Designing a nanobody against a LytTR family regulator

The target is a LytTR family transcriptional regulator from Bacillota, or possibly one domain of it.

Target sequence: MVSILRSFDKKLIGNKGGKTHIIDFKDALYFDSVDKTSFIYTMDNVYETALKLYEIEERLSGMGFFRSSKSQIVNIAKISSLCPDFGGRIEVTLQNGEKLIVSRKYAKELKERLNL

The binder is a 118-residue nanobody with this starting sequence: EVQLVESGGGLVQPGGSLTLSCAASGFTFIDYDMAWYRQAPGKKRELVAGILVDGGTKYMDSVKGRFTISRDNAKNSVYLQMNSLRAEDTAVYYCAARRSTMADYPYWGQGTLVTVSS

Folding the sequences together gives this model.
Amino acid sequence: MVSILRSFDKKLIGNKGGKTHIIDFKDALYFDSVDKTSFIYTMDNVYETALKLYEIEERLSGMGFFRSSKSQIVNIAKISSLCPDFGGRIEVTLQNGEKLIVSRKYAKELKERLNL
Amino acid sequence: EVQLVESGGGLVQPGGSLTLSCAASGFTFIDYDMAWYRQAPGKKRELVAGILVDGGTKYMDSVKGRFTISRDNAKNSVYLQMNSLRAEDTAVYYCAARRSTMADYPYWGQGTLVTVSS
């Protein structure tokens, strides 16, 4: 029962090309919000979602997702490398080669979470 | 549509000063990092100065102490004050923008030419 409920809570609904997709949270690299619209980024695709970032945070709580800015959530398991950026920020490279910035406000917490 | 429009380029003598401006539209300016890049003939485009959403700045070594980047969030504009200009500063100067969550600069202006010559 608990395992089934956790599996249901781990599914995300994304829209692309006029189709609804069911997305396993483990396949998500990151989420962002642009102009009040939230997006799910996987290795090969970008999906629009109706969930707000705070709702995504709540649903995926404790599952390795980290709020990296006001408008971004990153899957820690999908980070391939980190390096310092200027202004107290951190550049993270994801497994698909995409490079994101963890804002100064959240960079300290990320270092603590990763024991850096 | 994102637009970046540079202005203020021109011909100036060595030791002179020039102020470049970049007017931005089509995005929420306060969420974007801004930068000036330049490209001289036959050379790669290089970062001159950057300014973060929180006001933090970075400069290439050869311009430190001579150039100042600034932003005016009320006017959606970024500026480059260039003092003590040298012949090697001759280049097309480009305004660039990125969302503060992204490492790469996807948005570019058309450039403004700065010529430092006697």

The site on the target is mostly strands. It includes hydrophobic Y30, F86, L100 and I101, polar S71 and Q72, acidic D32, D85 and E91, and basic K70, R89, K99 and R104. Numbering runs sequentially along each chain, without an antibody scheme.

All structures and binding changes here come from computation, and none is a laboratory measurement. Each mutant makes one swap in the running best, which is initially the starting nanobody.

1. Should swapping A to V at position 103, in CDR3, leave binding to the target intact, or change it? Prediction: Change it, for the worse. The binder's A103 rests against target E91, K99 and I101, and its backbone hydrogen-bonds to that of K99. With valine, the complex cannot be modelled with confidence. A branched side chain may be too bulky where the backbones run so close. Alanine stays.

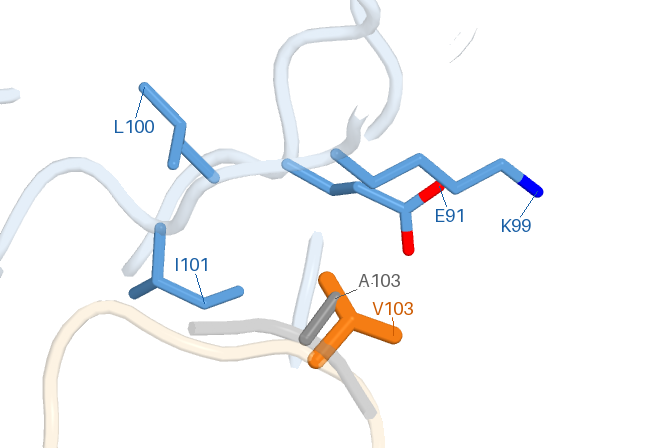
A to V at position 103 near target E91, K99 and I101, with the old side chain gray, the new one orange and target residues blue. In every panel, a dashed line is a polar contact in that particular model; some don't hold up in repeat predictions, and the text doesn't count them.

2. If L to K at position 52, in CDR2, goes into the binder, is the complex more or less stable? Prediction: Far less stable. The binder's leucine lies against target F86 and R89, whereas the lysine mutant finds no reliable placement. Repulsion between the lysine and R89 is a likely cause, and the swap is dropped.

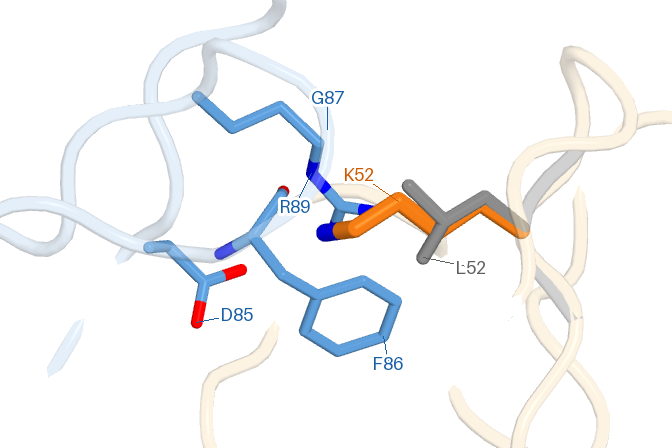
L to K at position 52, laid onto the earlier design's pose, with target D85, F86 and R89.

3. What, if anything, does M to F at position 102, in CDR3, do to the strength of binding? Prediction: It probably strengthens it. Methionine contacts target L100, while phenylalanine reaches both L100 and Y30. The binder's R99 also gains a hydrogen bond to target S71. The ring seems to cover this hydrophobic patch more fully, and the mutant becomes the running best.

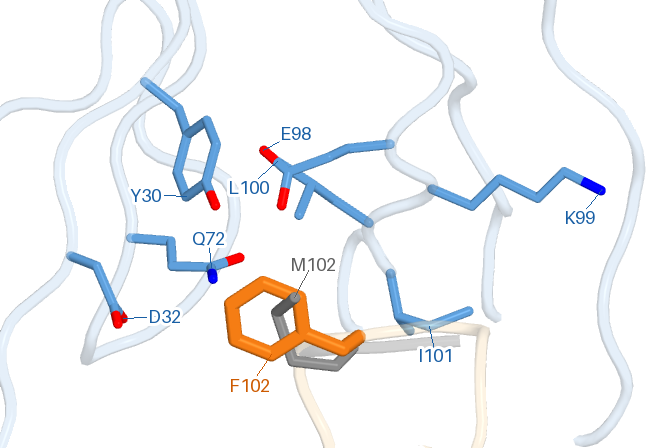
M to F at position 102, with target Y30, D32 and L100.

4. Is it true that F to W at position 102 impairs recognition of the target? Prediction: True, and severely. Phenylalanine sits against target Y30 and L100, but tryptophan yields no trustworthy model of the complex. Both are aromatic, so the larger double ring probably exceeds the available space. The binder keeps F102.

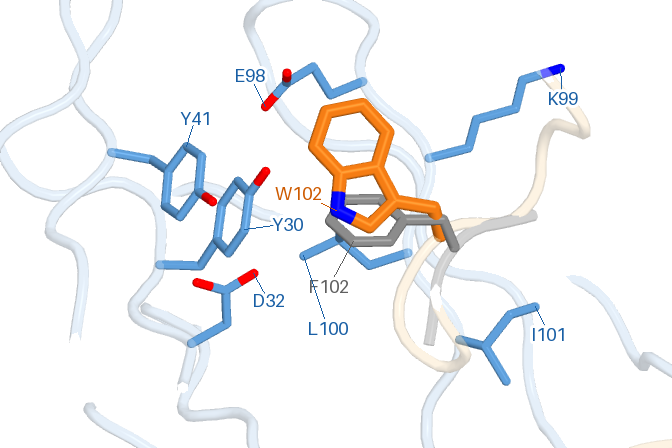
F to W at position 102, with target Y30, Y41 and L100.

5. Should we expect T to W at position 57, in CDR2, to leave binding intact, or change it? Prediction: Leave it about intact. Threonine only grazes target F86, and tryptophan does no more despite its size. This side chain likely points away from the interface. With no clear gain, the swap is not carried forward.

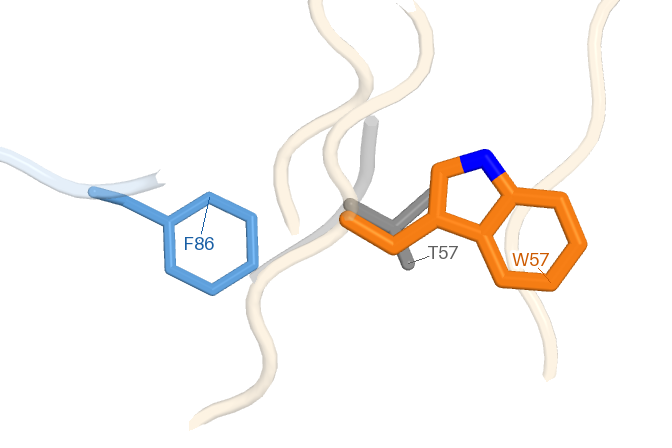
T to W at position 57, with target F86.

6. With D to W at position 104, in CDR3, is the complex more or less stable? Prediction: Much less stable. The binder's aspartate has only a glancing contact with target K99, yet the mutant has no dependable bound arrangement. So little contact does not explain the loss, though removing a negative charge or crowding the loop might. Aspartate is retained.

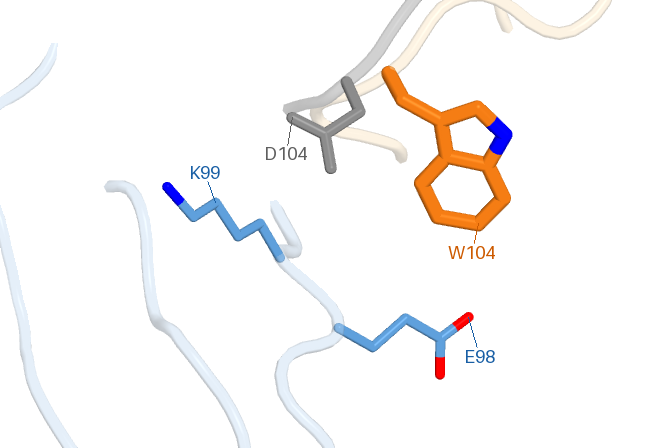
D to W at position 104, with target E98 and K99.

7. What would you expect D to F at position 31, in CDR1, to do to binding strength? Prediction: Probably weaken it greatly. The aspartate just brushes target K70, and with phenylalanine the binder's placement becomes uncertain. Opposite charges attract without close packing, so the acid may contribute more than its light contact suggests. The running best stands.

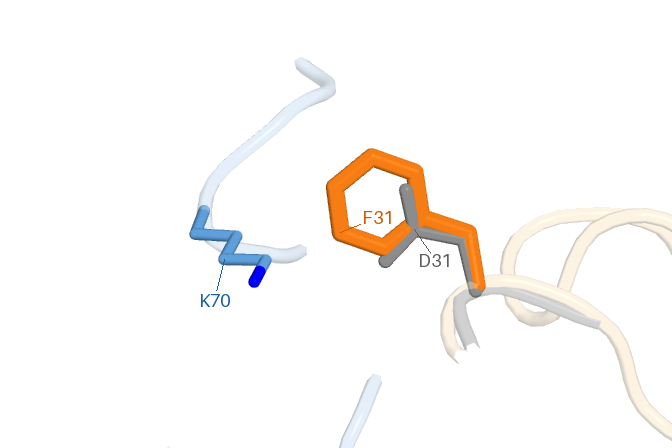
D to F at position 31, laid onto the earlier design's pose, with target K70.

8. Statement: F to T at position 102 impairs recognition of the target. True? Prediction: True, recognition suffers badly. The ring that spans target Y30 and L100 is gone, and no convincing complex emerges. Threonine is presumably too short and polar for this patch, just as tryptophan seems too large. Phenylalanine stays.

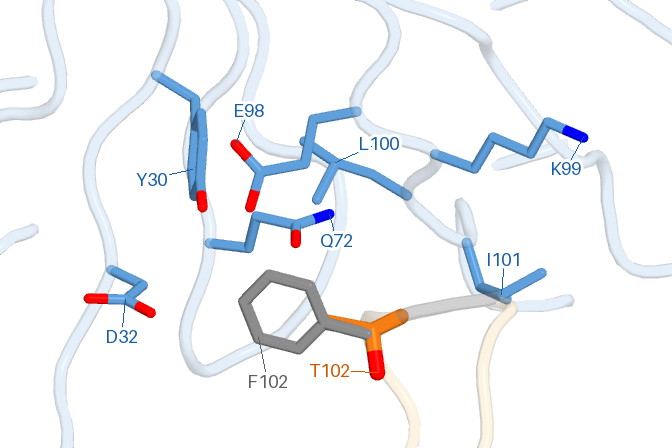
F to T at position 102, with target Y30, D32 and L100.

9. Does D to N at position 104 leave binding intact, or change it? Prediction: It changes it, for the worse. Both side chains only skim target K99, and a new hydrogen bond from binder R99 to the backbone of target S33 does not compensate. Asparagine keeps nearly the same shape, which suggests that the negative charge matters here. The swap is dropped.

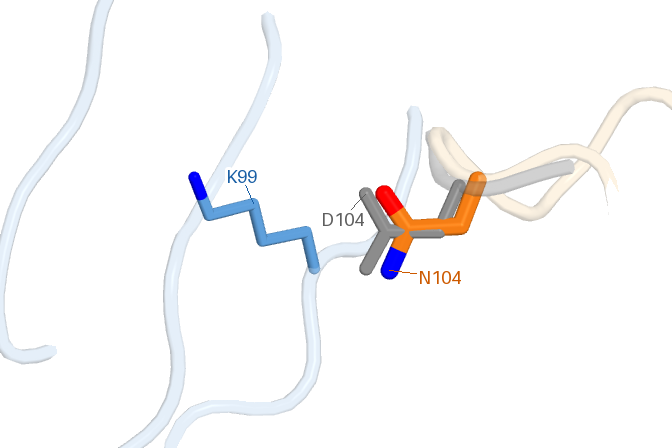
D to N at position 104, with target K99.

10. If the binder takes T to Q at position 101, in CDR3, is the complex more or less stable? Prediction: Far less stable. Threonine nestles against target Q72 and hydrogen-bonds to it, while its backbone pairs with that of target I101. The glutamine mutant cannot be placed reliably. Its longer side chain may put the polar group beyond the spot that threonine's hydroxyl fills. Threonine is kept.

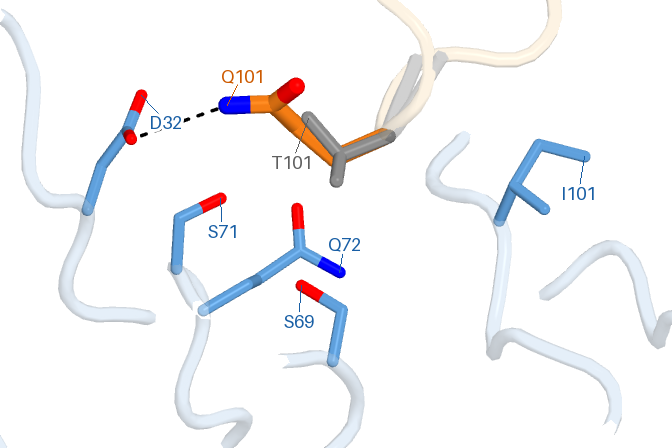
T to Q at position 101, with target S71, Q72 and I101.

11. How, if at all, does A to Q at position 103 affect binding strength? Prediction: It probably weakens it sharply. Alanine fits among target E91, K99 and I101, whereas glutamine leaves the binding arrangement unresolved. Since both valine and this longer polar residue do worse, limited room is the simplest reading. The binder keeps A103.

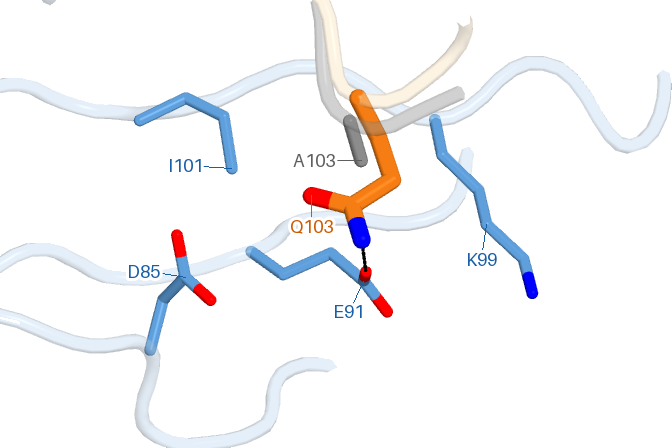
A to Q at position 103, with target E91, K99 and I101.

12. Statement: L to D at position 52 impairs recognition. True? Prediction: Not true; recognition improves. Aspartate preserves leucine's contacts with target F86 and R89 and adds a salt bridge to R89. Target D85 now forms a salt bridge with binder R98, though it also lies near the like charge of binder D33. Together with the lysine result, this suggests that position 52 suits a negative charge. This mutant is the new running best.

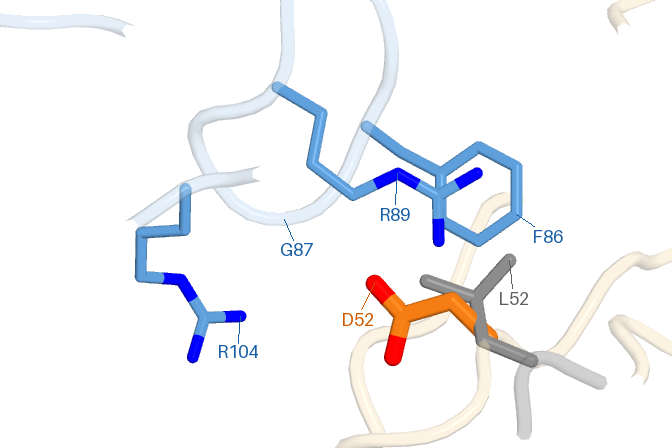
L to D at position 52, with target F86, R89 and R104.

13. Should G to Y at position 56, in CDR2, leave binding intact, or change it? Prediction: Change it, for the better. Glycine hardly reaches target F86, while tyrosine lies against target G87 and the helix residue R104. An aromatic ring can rest on exposed backbone and along an arginine, so the added contact plausibly accounts for the gain. Tyrosine joins the running best.

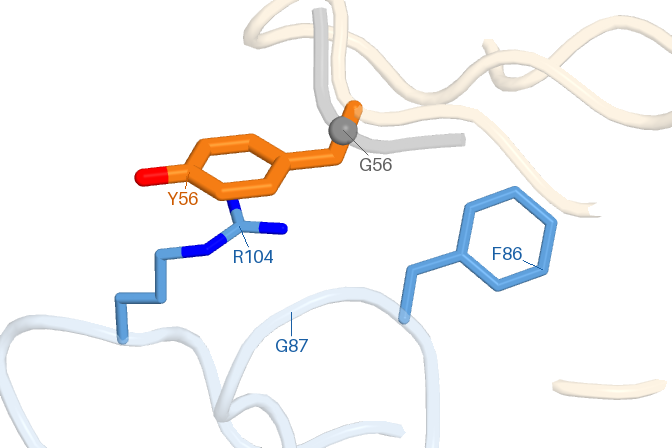
G to Y at position 56, with target F86, G87 and R104.

14. If F to M at position 102 restores the starting residue, is the complex more or less stable? Prediction: Less stable. Phenylalanine now contacts target Y30, D32 and L100, and methionine retains only L100. The hydrogen bond from binder R99 to target S71 also disappears. This mirrors the third mutant, so the ring's advantage appears to survive the CDR2 changes. Phenylalanine remains.

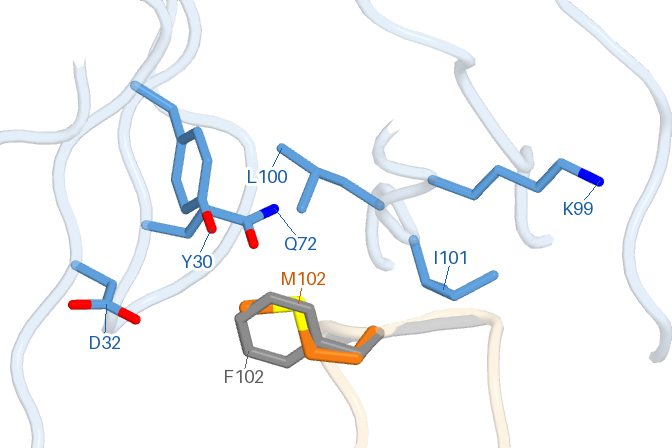
F to M at position 102, with target Y30, D32 and L100.

15. What should D to A at position 52 do to the strength of binding, if anything? Prediction: Probably weaken it. In the running best, this aspartate touches target F86 and R89 and forms salt bridges with target R89 and R104. Alanine holds only F86, and the backbone of binder S100 loses its hydrogen bond to R89. The missing charge pairing is the likely cost, and aspartate stays.

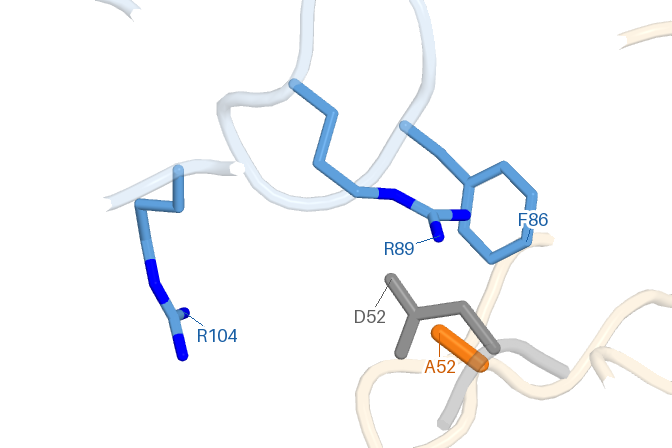
D to A at position 52, with target F86, R89 and R104.

16. Is it true that G to F at position 50, in CDR2, impairs recognition? Prediction: True, recognition is impaired. Glycine scarcely meets target F86, whereas the new ring presses against it, as binder L47 and Y56 now do too. Binder D33 also escapes the like charge of target D85. However, binder D52 loses its packing against target F86 and R89. The ring may be displacing a more useful neighbour, and glycine is kept.

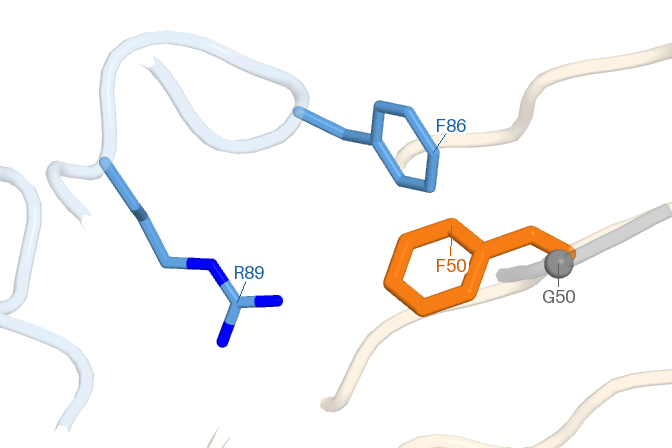
G to F at position 50, with target F86 and R89.

17. Should we expect D to W at position 52 to leave binding intact, or change it? Prediction: Change it, much for the worse. Tryptophan still touches target R89 but gives up aspartate's salt bridges and its contact with target F86. Binder Y56 trades target R104 for F86, and target D85 parts from both binder R98 and D33. Bulk seems to compound the loss of charge by rearranging the neighbours. The swap is discarded.

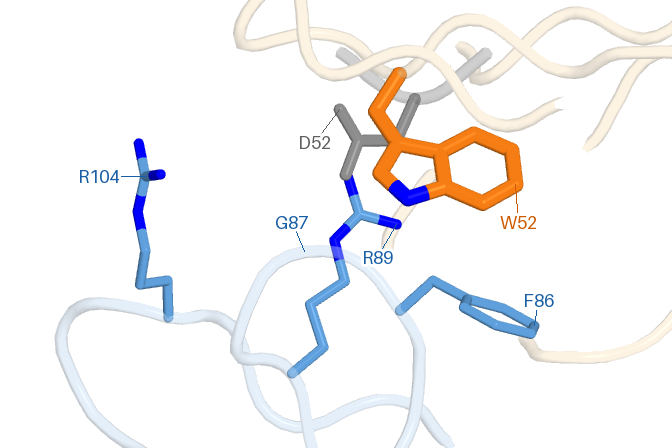
D to W at position 52, with target F86, R89 and R104.

18. If T to I at position 101 goes into the binder, is the complex more or less stable? Prediction: Much less stable. Isoleucine preserves the packing against target Q72 and the backbone pairing with target I101, but lacks threonine's hydrogen bond to Q72. The hydrogen bonds from binder R99 to target S71 and from the binder's S100 backbone to target R89 vanish too. A small side chain with a hydroxyl may help organise this stretch of CDR3. Threonine stays.

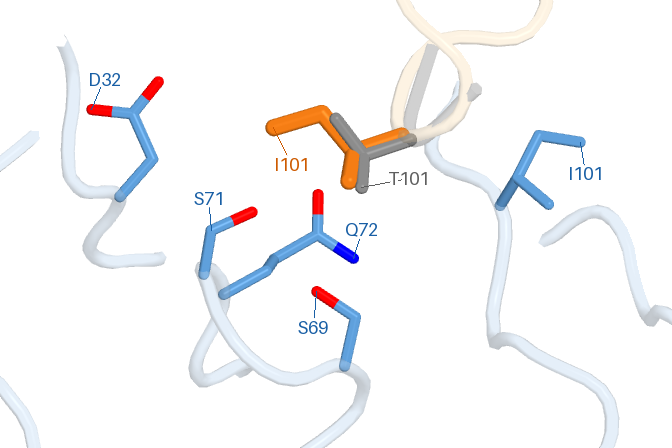
T to I at position 101, with target S71, Q72 and I101.

The best design overall is mutant 13, which carries M to F at position 102, L to D at position 52 and G to Y at position 56. It is predicted to bind far better than the starting nanobody, and its interface is modelled with confidence.

Final sequence: EVQLVESGGGLVQPGGSLTLSCAASGFTFIDYDMAWYRQAPGKKRELVAGIDVDGYTKYMDSVKGRFTISRDNAKNSVYLQMNSLRAEDTAVYYCAARRSTFADYPYWGQGTLVTVSS

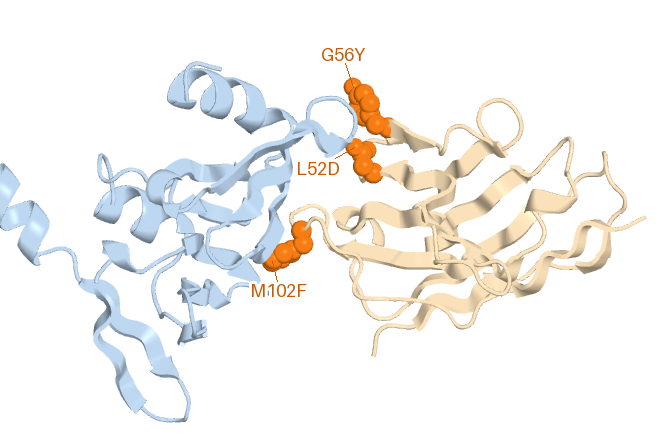
The whole final complex, with the target pale blue, the binder pale orange and its changed side chains D52, Y56 and F102 as orange spheres.

The predictions favor a binder whose CDR3 fits closely along the target's strand, with the backbones of binder T101 and A103 bonded to target I101 and K99. Position 101 does best with threonine, hydrogen-bonded to target Q72, and position 103 with a small alanine. Between them, position 102 prefers a single aromatic ring over target Y30 and L100. Binder R99 supports this stretch through a salt bridge to target D32 and a hydrogen bond to target S71.

They also favor acids facing the target's basic residues. In the final model, binder D52 pairs with target R89 and R104, binder D33 with R89, binder D54 with R104, and binder D31 with target K70, while binder R98 meets target D85. Of these binder positions, only 31 and 52 are tested by swaps. Aspartate is preferred at binder position 104 as well, despite its slight contact. Tyrosine at position 56 adds packing against target G87 and R104, and binder K58 rests on target F86.

The changes to avoid, according to the predictions, are a positive charge or a large ring at position 52, a ring at 50, longer or nonpolar replacements at 101, an oversized or small polar residue at 102, extra bulk at 103, and loss of the acid at 31, 52 or 104.